Target, a bacterial oligopeptide/dipeptide transporter (possibly a single domain of it): MFQDPYASLNPRHRIGSAIAQGPIAQGLSKDKALARAAELLQLVGLGPEALDRFPHEFSGGQRQRIGIARALAMEPQLLVADEPVSALDVSVQAQVLKLFAEVRERFQLAMVFITHDLRVAGEMCDHIAVMQRGQIVEYGETAKVLADPQHAYTRTLIEAQPRLSAAAVEAVAV

Starting minibinder: NDALEHRIAGFNPDRVGDEIAKYLIRGVDVLEARARGEPISPSELDAAYDSLAEFVRAIRGLADDLDYIVAVAFPRRRQ

Co-folded model of the target and the binder:
């Protein structure tokens, strides 16, 4: 299943083509779409030389940055990120989450994250809905839910994330 | 609004119908209004979260056991 709803990066396409495809389909000239792709690659920390490279030449964290650039090329008001960090090493996860935060602020975006990692919710998000077997079991403001979970499943998730639990306590105290 | 589907990125529009996309945008707007302190009824709040849940189910398919968190970050407010 997927974390990139426009499709996985096509391994036979250069990164520049992957990013430019949506804008071209919306009527932007190829030259302008590639220029935008270069600017977005720079913004996500990869530089314009990535345009001519293929997906296998990048790490998982770099491919996630490319996915962010591709989404931004569509000039959205809402960004949806499905499991944005689940396949990444912990140190790389922090870097990617920081990039999401920077993008959110720079582009004034609303974001919806689909994740099983409470750190994403606690660090990035204002509201959460906890789902078990496809049904909402608890929802509310992130800080309130993390500080005072009402559902047994939510408590289990929080207890499995010791670092998040400490951060949540400090956030509430402030 | 029909323009709203062009303003959502990160998912395949062909897998999510226009109605689900519109409800997602509306749901996010309701949650943001609540965060600004606007009066939002409990039923409106429930509907907003239901819209998020429906969106997730549409993306991931109904046959999966979905033990996930759906989390919303609002745009940063400018002064």
């Amino acid at each position: 299943m997927f974390q990139d709803p426009y499709a996985s990066l096509n391994p036979r396409h250069r990164i520049g083509s992957a990013i430019a495809q949506g804008p071209i389909a919306q009527g932007l000239s190829k030259d302008k779409a590639l220029a935008r792709a270069a600017e977005l690659l720079q913004l996500v920390g990869l530089g314009p030389e990535a345009l001519d490279r293929f997906p296998h030449e990048f790490s998982g964290g770099q491919r996630q940055r490319i996915g962010i650039a591709r989404a931004l090329a569509m000039e959205p008001q809402l960004l949806v990120a499905d499991e944005p960090v689940s396949a990444l090493d912990v140190s790389v996860q922090a870097q990617v989450l920081k990039l999401f935060a920077e993008v959110r602020e720079r582009f004034q975006l609303a974001m919806v994250f689909i994740t099983h990692d409470l750190r994403v919710a606690g660090e990035m998000c204002d509201h959460i809905a906890v789902m078990q077997r496809g049904q909402i079991v608890e929802y509310g403001e992130t800080a309130k839910v993390l500080a005072d979970p009402q559902h047994a499943y939510t408590r289990t998730l929080i207890e499995a994330q010791p670092r998040l639990s400490a951060a949540a306590v400090e956030a509430v105290a402030v | 609004n029909d323009a709203l589907e062009h303003r959502i990125a990160g998912f395949n529009p062909d897998r999510v119908g226009d109605e689900i996309a519109k409800y997602l945008i509306r749901g996010v707007d309701v949650l943001e209004a609540r965060a600004r302190g606007e009066p939002i009824s409990p039923s409106e709040l429930d509907a907003a979260y239901d819209s998020l849940a429906e969106f997730v189910r549409a993306i991931r398919g109904l046959a999966d056991d979905l033990d996930y968190i759906v989390a919303v970050a609002f745009p940063r407010r400018r002064q």

The site centred on a set of target strands. The binder's second strand, Y68 to A73, ran between two of them, making backbone hydrogen bonds with target M111, F113 and T115 and with the stretch from D126 to M131. Its first strand paired with target L78 and V80, and its third helix lay over target I114, M131 and Y139.

All structures and outcomes here were model predictions, and none was tested by experiment. Each candidate carried one swap in the template, meaning the best design up to that point.

## Candidate 1: R7Q

Binder R7, in a loop, made backbone hydrogen bonds with target Q77 and L78, and also lay against Q77 with a further hydrogen bond. The R7Q mutant was predicted to bind much as the template did. Glutamine kept only the backbone bonds, suggesting that the arginine side chain added little in this arrangement. The template stayed.

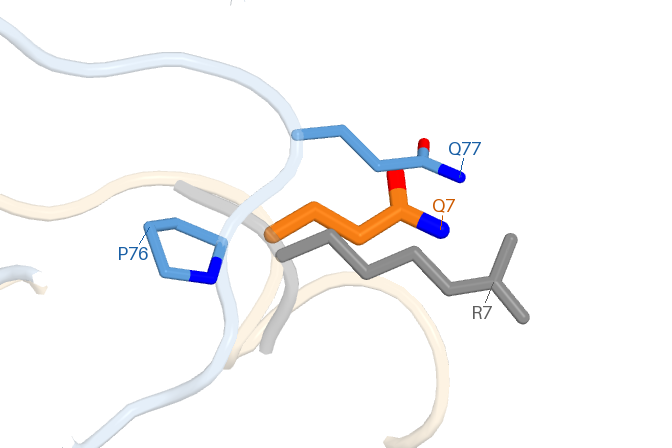
R7Q beside target P76 and Q77, with the old side chain gray, the new one orange and target residues blue. In every panel, a dashed line is a polar contact in that particular model; the discussion ignores those that don't recur across predictions.

## Candidate 2: N12V

Binder N12 sat in a loop with no lasting hold on the target. Taken alone, N12V was expected to bind about as tightly as the template, and it was set aside. Valine reached target V80, but binder R60 lost its salt bridge to target E83, so the changes may have offset each other.

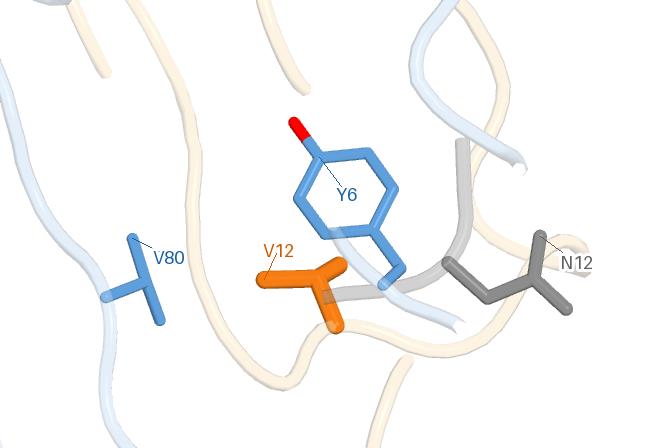
N12V near target Y6 and V80, with the old binder laid onto the new pose.

## Candidate 3: A73F

Binder A73, on the second strand, rested against target R104 and C125 and bonded to the backbone of M111. As I read the prediction, A73F was a non-event for binding. The ring added packing with target M111, F113 and M124. There was evidently room for it, but the contacts did not explain why filling that room brought no gain. Alanine stayed.

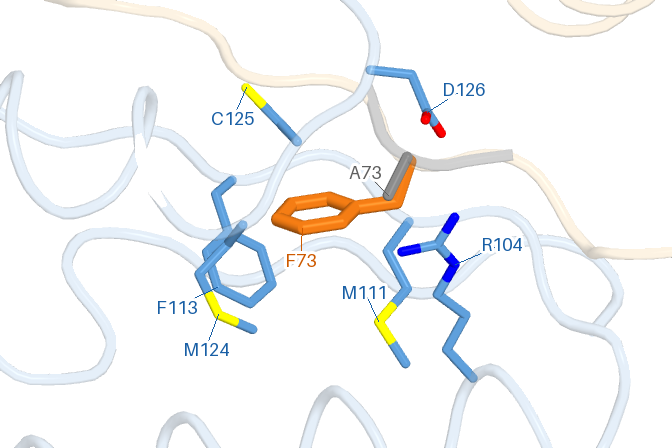
A73F among target R104, M111, F113, M124 and C125.

## Candidate 4: L66I

Binder L66, in the loop before the second strand, made backbone hydrogen bonds with target R133 and G134. The L66I variant showed essentially unchanged predicted binding and was not kept. Isoleucine only grazed target H116, R133 and G134, and binder R60 lost its salt bridge to target E83. Neither that bridge nor the loop's backbone bonds seemed essential.

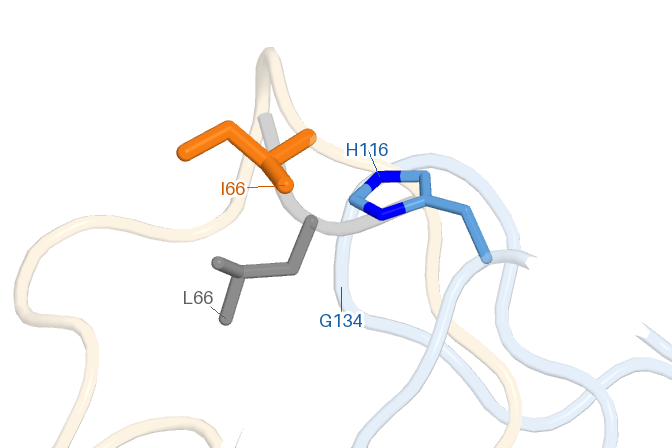
L66I near target H116 and G134.

## Candidate 5: Y49I

Binder Y49, on the third helix, lay against target H127, A129 and Y139 and hydrogen-bonded to H127. All told, Y49I was predicted to bind far more weakly, so tyrosine stayed. Isoleucine touched only target H127, and binder F55 came away from target V80. A short, branched side chain probably could not span the strand surface that the flat ring had covered.

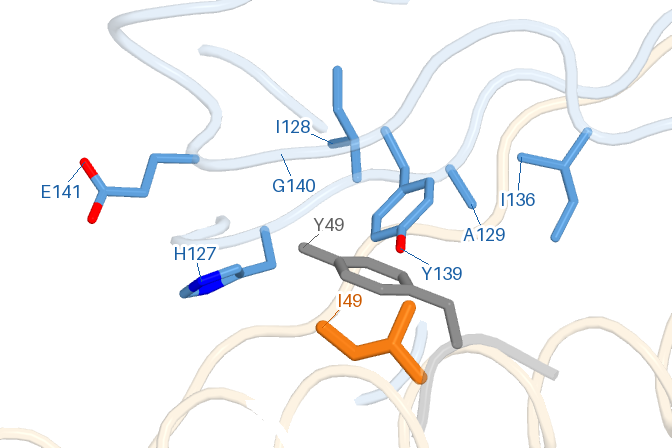
Y49I facing target H127, A129, I136 and Y139.

## Candidate 6: N12Y

This swap put a large aromatic in place of binder N12, the loop residue without a consistent partner. The N12Y mutant was expected to bind about as avidly as the template. Tyrosine found no stable partner either, though binder L66 settled against target G134. Position 12 appeared indifferent to side-chain size, and asparagine remained.

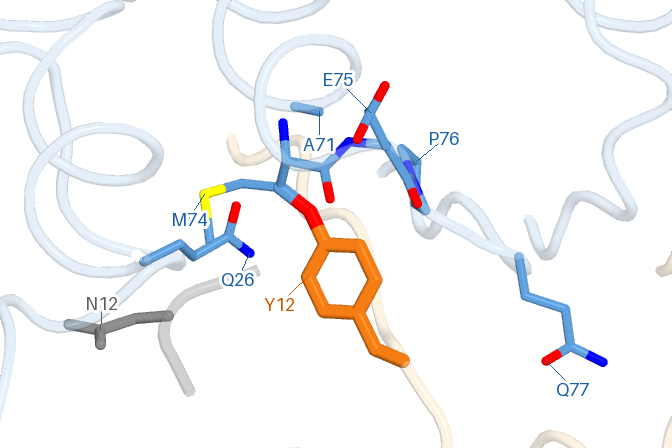
N12Y near target Q26, M74, E75 and Q77, with the old binder laid onto the new pose.

## Candidate 7: L66Y

Tyrosine replaced binder L66, whose backbone bonded to target R133 and G134. On its own, L66Y was predicted to bind far less tightly, and it was dropped. Tyrosine hydrogen-bonded to target E83 instead, the binder shifted, and binder R7 and I8 lost their contacts in the target Q77–L78 stretch. Since isoleucine had also given up the loop's backbone bonds, the likelier trouble was the bulky, polar-tipped ring.

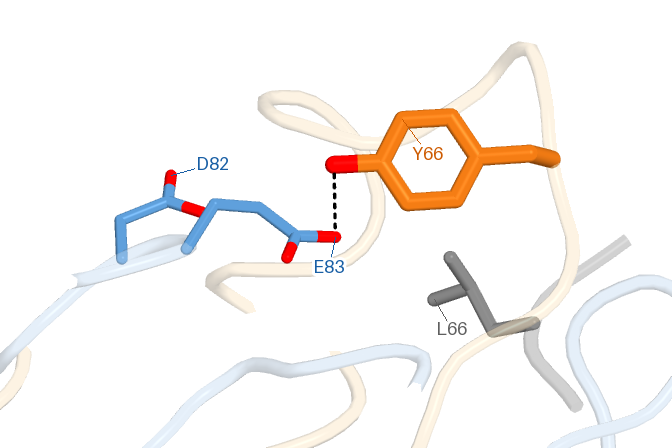
L66Y near target D82 and E83, with the old binder laid onto the new pose.

## Candidate 8: L62I

Binder L62 lay in a loop, out of regular contact with the target. To my eye, the model made L62I neutral for binding. Isoleucine did not engage the target either, as might be expected of a conservative swap off the interface. The template was unchanged.

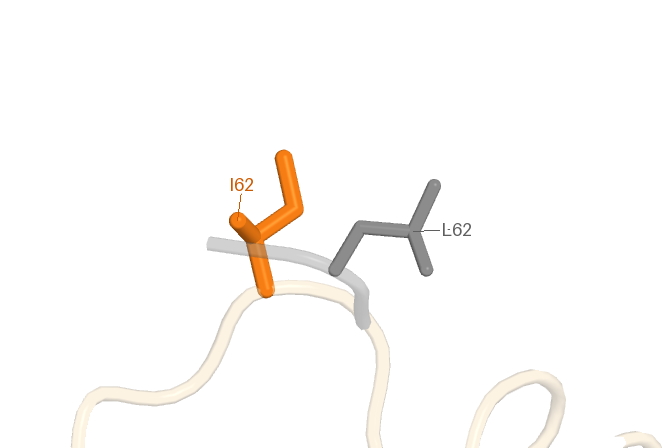
L62I, with no target residue close enough to be drawn.

## Candidate 9: V72E

Binder V72, on the second strand, made backbone hydrogen bonds with target D126 and H127. The V72E variant showed poorer predicted binding and was discarded. Glutamate kept those bonds and added others to target H127 and Y139, while the binder shifted and its R7 moved from target Q77 and L78 to D82. Valine suits a strand, and a longer, polar side chain probably fitted this enclosed spot badly despite its new bonds.

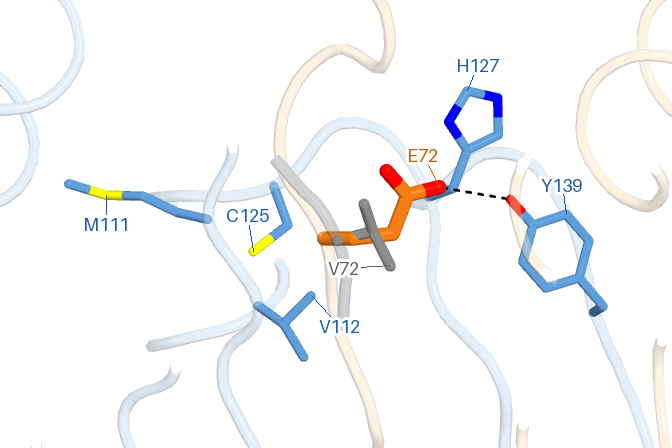
V72E among target M111, V112, C125, H127 and Y139.

## Candidate 10: R57Q

Binder R57, on the third helix, hydrogen-bonded to the backbone of target G134. Overall, R57Q was computed to bind about the same as the template. Glutamine merely brushed target G134, so the lost bond was probably worth little. Arginine stayed.

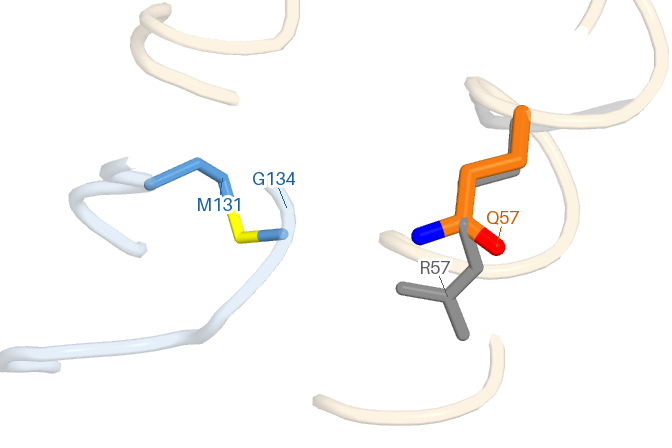
R57Q near target M131 and G134.

## Candidate 11: R57A

Alanine cut binder R57 back to a methyl group, removing the side chain that bonded to target G134. The R57A mutant was expected to bind much like the template and was not adopted. Alanine had no persistent contact with the target. Together with the glutamine result, this suggested that the interface did not lean on position 57.

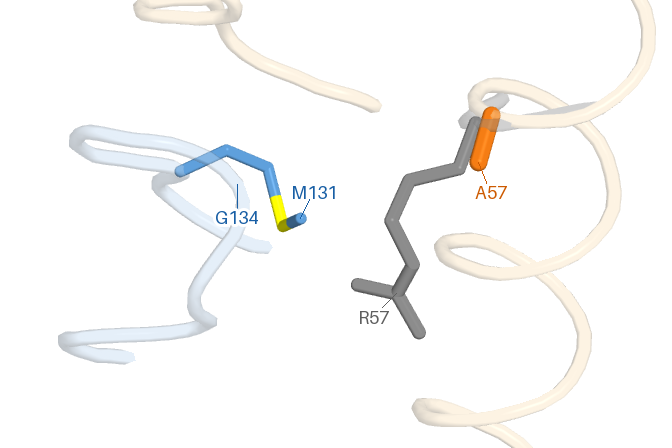
R57A near target M131 and G134.

## Candidate 12: R26L

Binder R26, on the second helix, had no regular partner on the target. By itself, R26L was predicted to bind about as tightly as the template. Leucine also stayed clear of the target, which probably explained the indifference, although binder H6 picked up contact with target Q26. The swap was left behind.

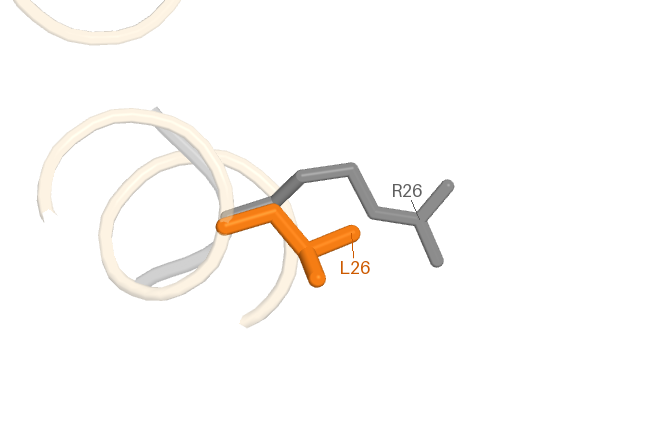
R26L, with no target residue near enough to be drawn.

## Candidate 13: I25F

Binder I25, also on the second helix, only skimmed target L78. The way I saw it, I25F was a predicted gain for binding, and it became the template. Phenylalanine lay against target Q77 and L78, its longer reach plausibly closing a gap over the hydrophobic leucine.

The binder also shifted. Its R7 left target Q77 and L78 for Y6 and D82, and its I8 moved from target L78 to I68. A similar move of R7 had accompanied V72E, so that move alone seemed unlikely to explain the gain.

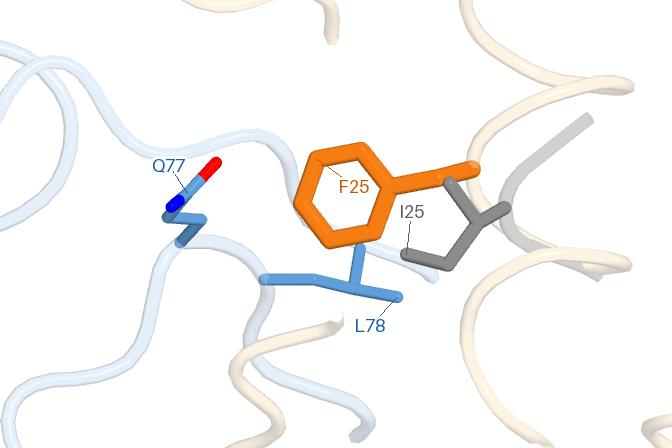
I25F beside target Q77 and L78.

## Candidate 14: V72Q

In the new template, binder V72 still bonded to the backbone of target D126 and H127. The V72Q variant showed far poorer predicted binding, so valine stayed. Glutamine kept the backbone bonds and pressed against target H127, which lost its hydrogen bond with binder Y49 and its contact with binder L31. As both glutamine and glutamate had hurt, length and polarity looked more to blame than charge.

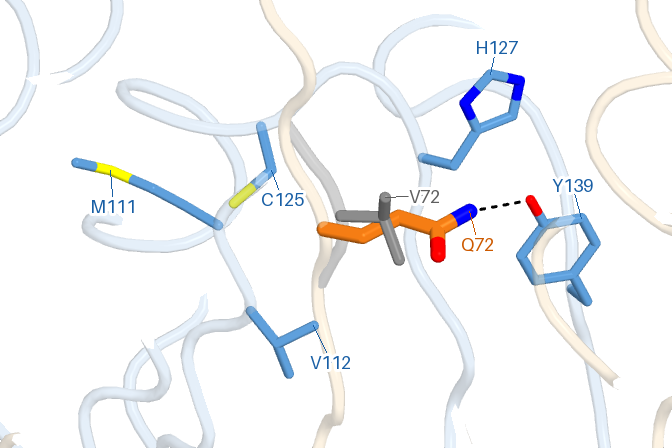
V72Q among target M111, V112, C125, H127 and Y139.

## Candidate 15: I59V

Binder I59, on the third helix, rested on target Y6 in this template. On balance, I59V was modelled to bind much as before and was not carried forward. Valine still touched target Y6 and also met F2, so a slightly smaller hydrophobic side chain apparently served equally well.

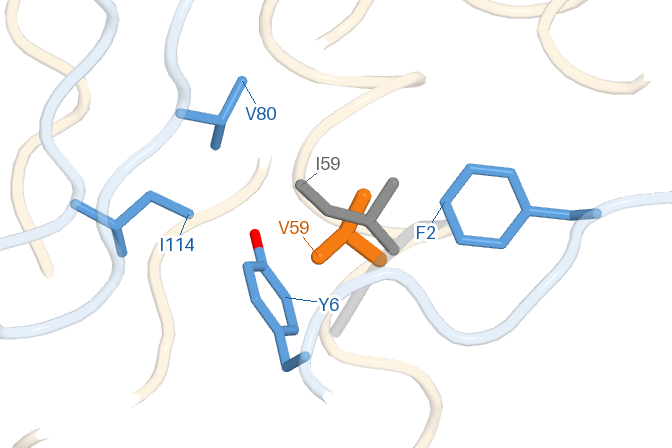
I59V among target F2, Y6, V80 and I114.

## Candidate 16: F74E

Binder F74, just past the second strand, lay against target D126 and H127, with its backbone hydrogen-bonded to R104 and D126. The F74E mutant was predicted to bind far less avidly and was dropped. Glutamate retained these contacts and added a hydrogen bond to target H127, but it put a negative charge beside D126. Repulsion and the loss of the aromatic surface probably outweighed the new bond.

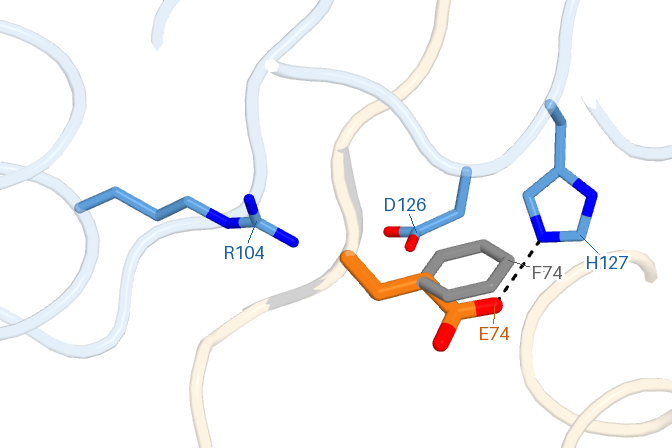
F74E near target R104, D126 and H127.

## Candidate 17: A35H

Binder A35, on the second helix, made no sustained contact with the target. Taken alone, A35H was expected to bind more tightly than the template, and it was kept. Histidine lay against target D126 and hydrogen-bonded to H127, which lost its bond to binder Y49 and its contact with binder L31. Binder L24 moved from target V112 to V80, and binder V28 reached target L78. A polar ring probably suited this polar patch, which alanine had been too short to reach.

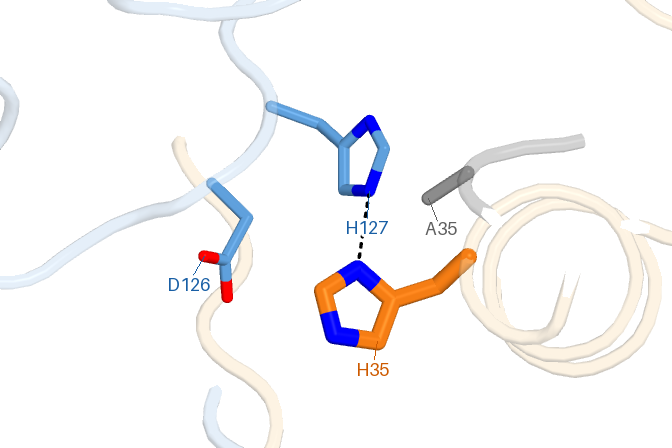
A35H beside target D126 and H127.

## The resulting design

The best design carried I25F and A35H: NDALEHRIAGFNPDRVGDEIAKYLFRGVDVLEARHRGEPISPSELDAAYDSLAEFVRAIRGLADDLDYIVAVAFPRRRQ

It was predicted to bind far better than the starting design, and its interface was modelled with confidence.

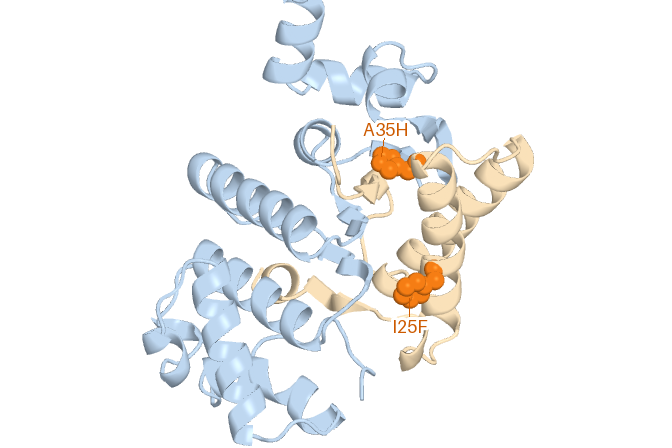
The whole final complex, with the target pale blue, the binder pale orange and the side chains that differ from the start as orange spheres.

## What this target wants

The predictions favored an interface built on backbone pairing of binder residues 68 to 73 with the target's strands. Within that stretch, position 72 did best with compact, hydrophobic valine, whereas 73 accepted alanine or phenylalanine. Binder Y49 mattered, probably more for its ring over target A129 and Y139 than for its hydrogen bond, which the best design lacked. The second helix benefited from longer reach, with phenylalanine at 25 against target L78 and histidine at 35 against target D126 and H127. Phenylalanine at 74 suited that same patch, and leucine or isoleucine suited 66.

The predictions disfavored long polar side chains at binder position 72, an acid at 74 beside target D126, tyrosine at 66 and isoleucine in place of the ring at 49. Binder positions 7, 12, 26, 57, 59 and 62 tolerated the swaps tried, without a predicted gain.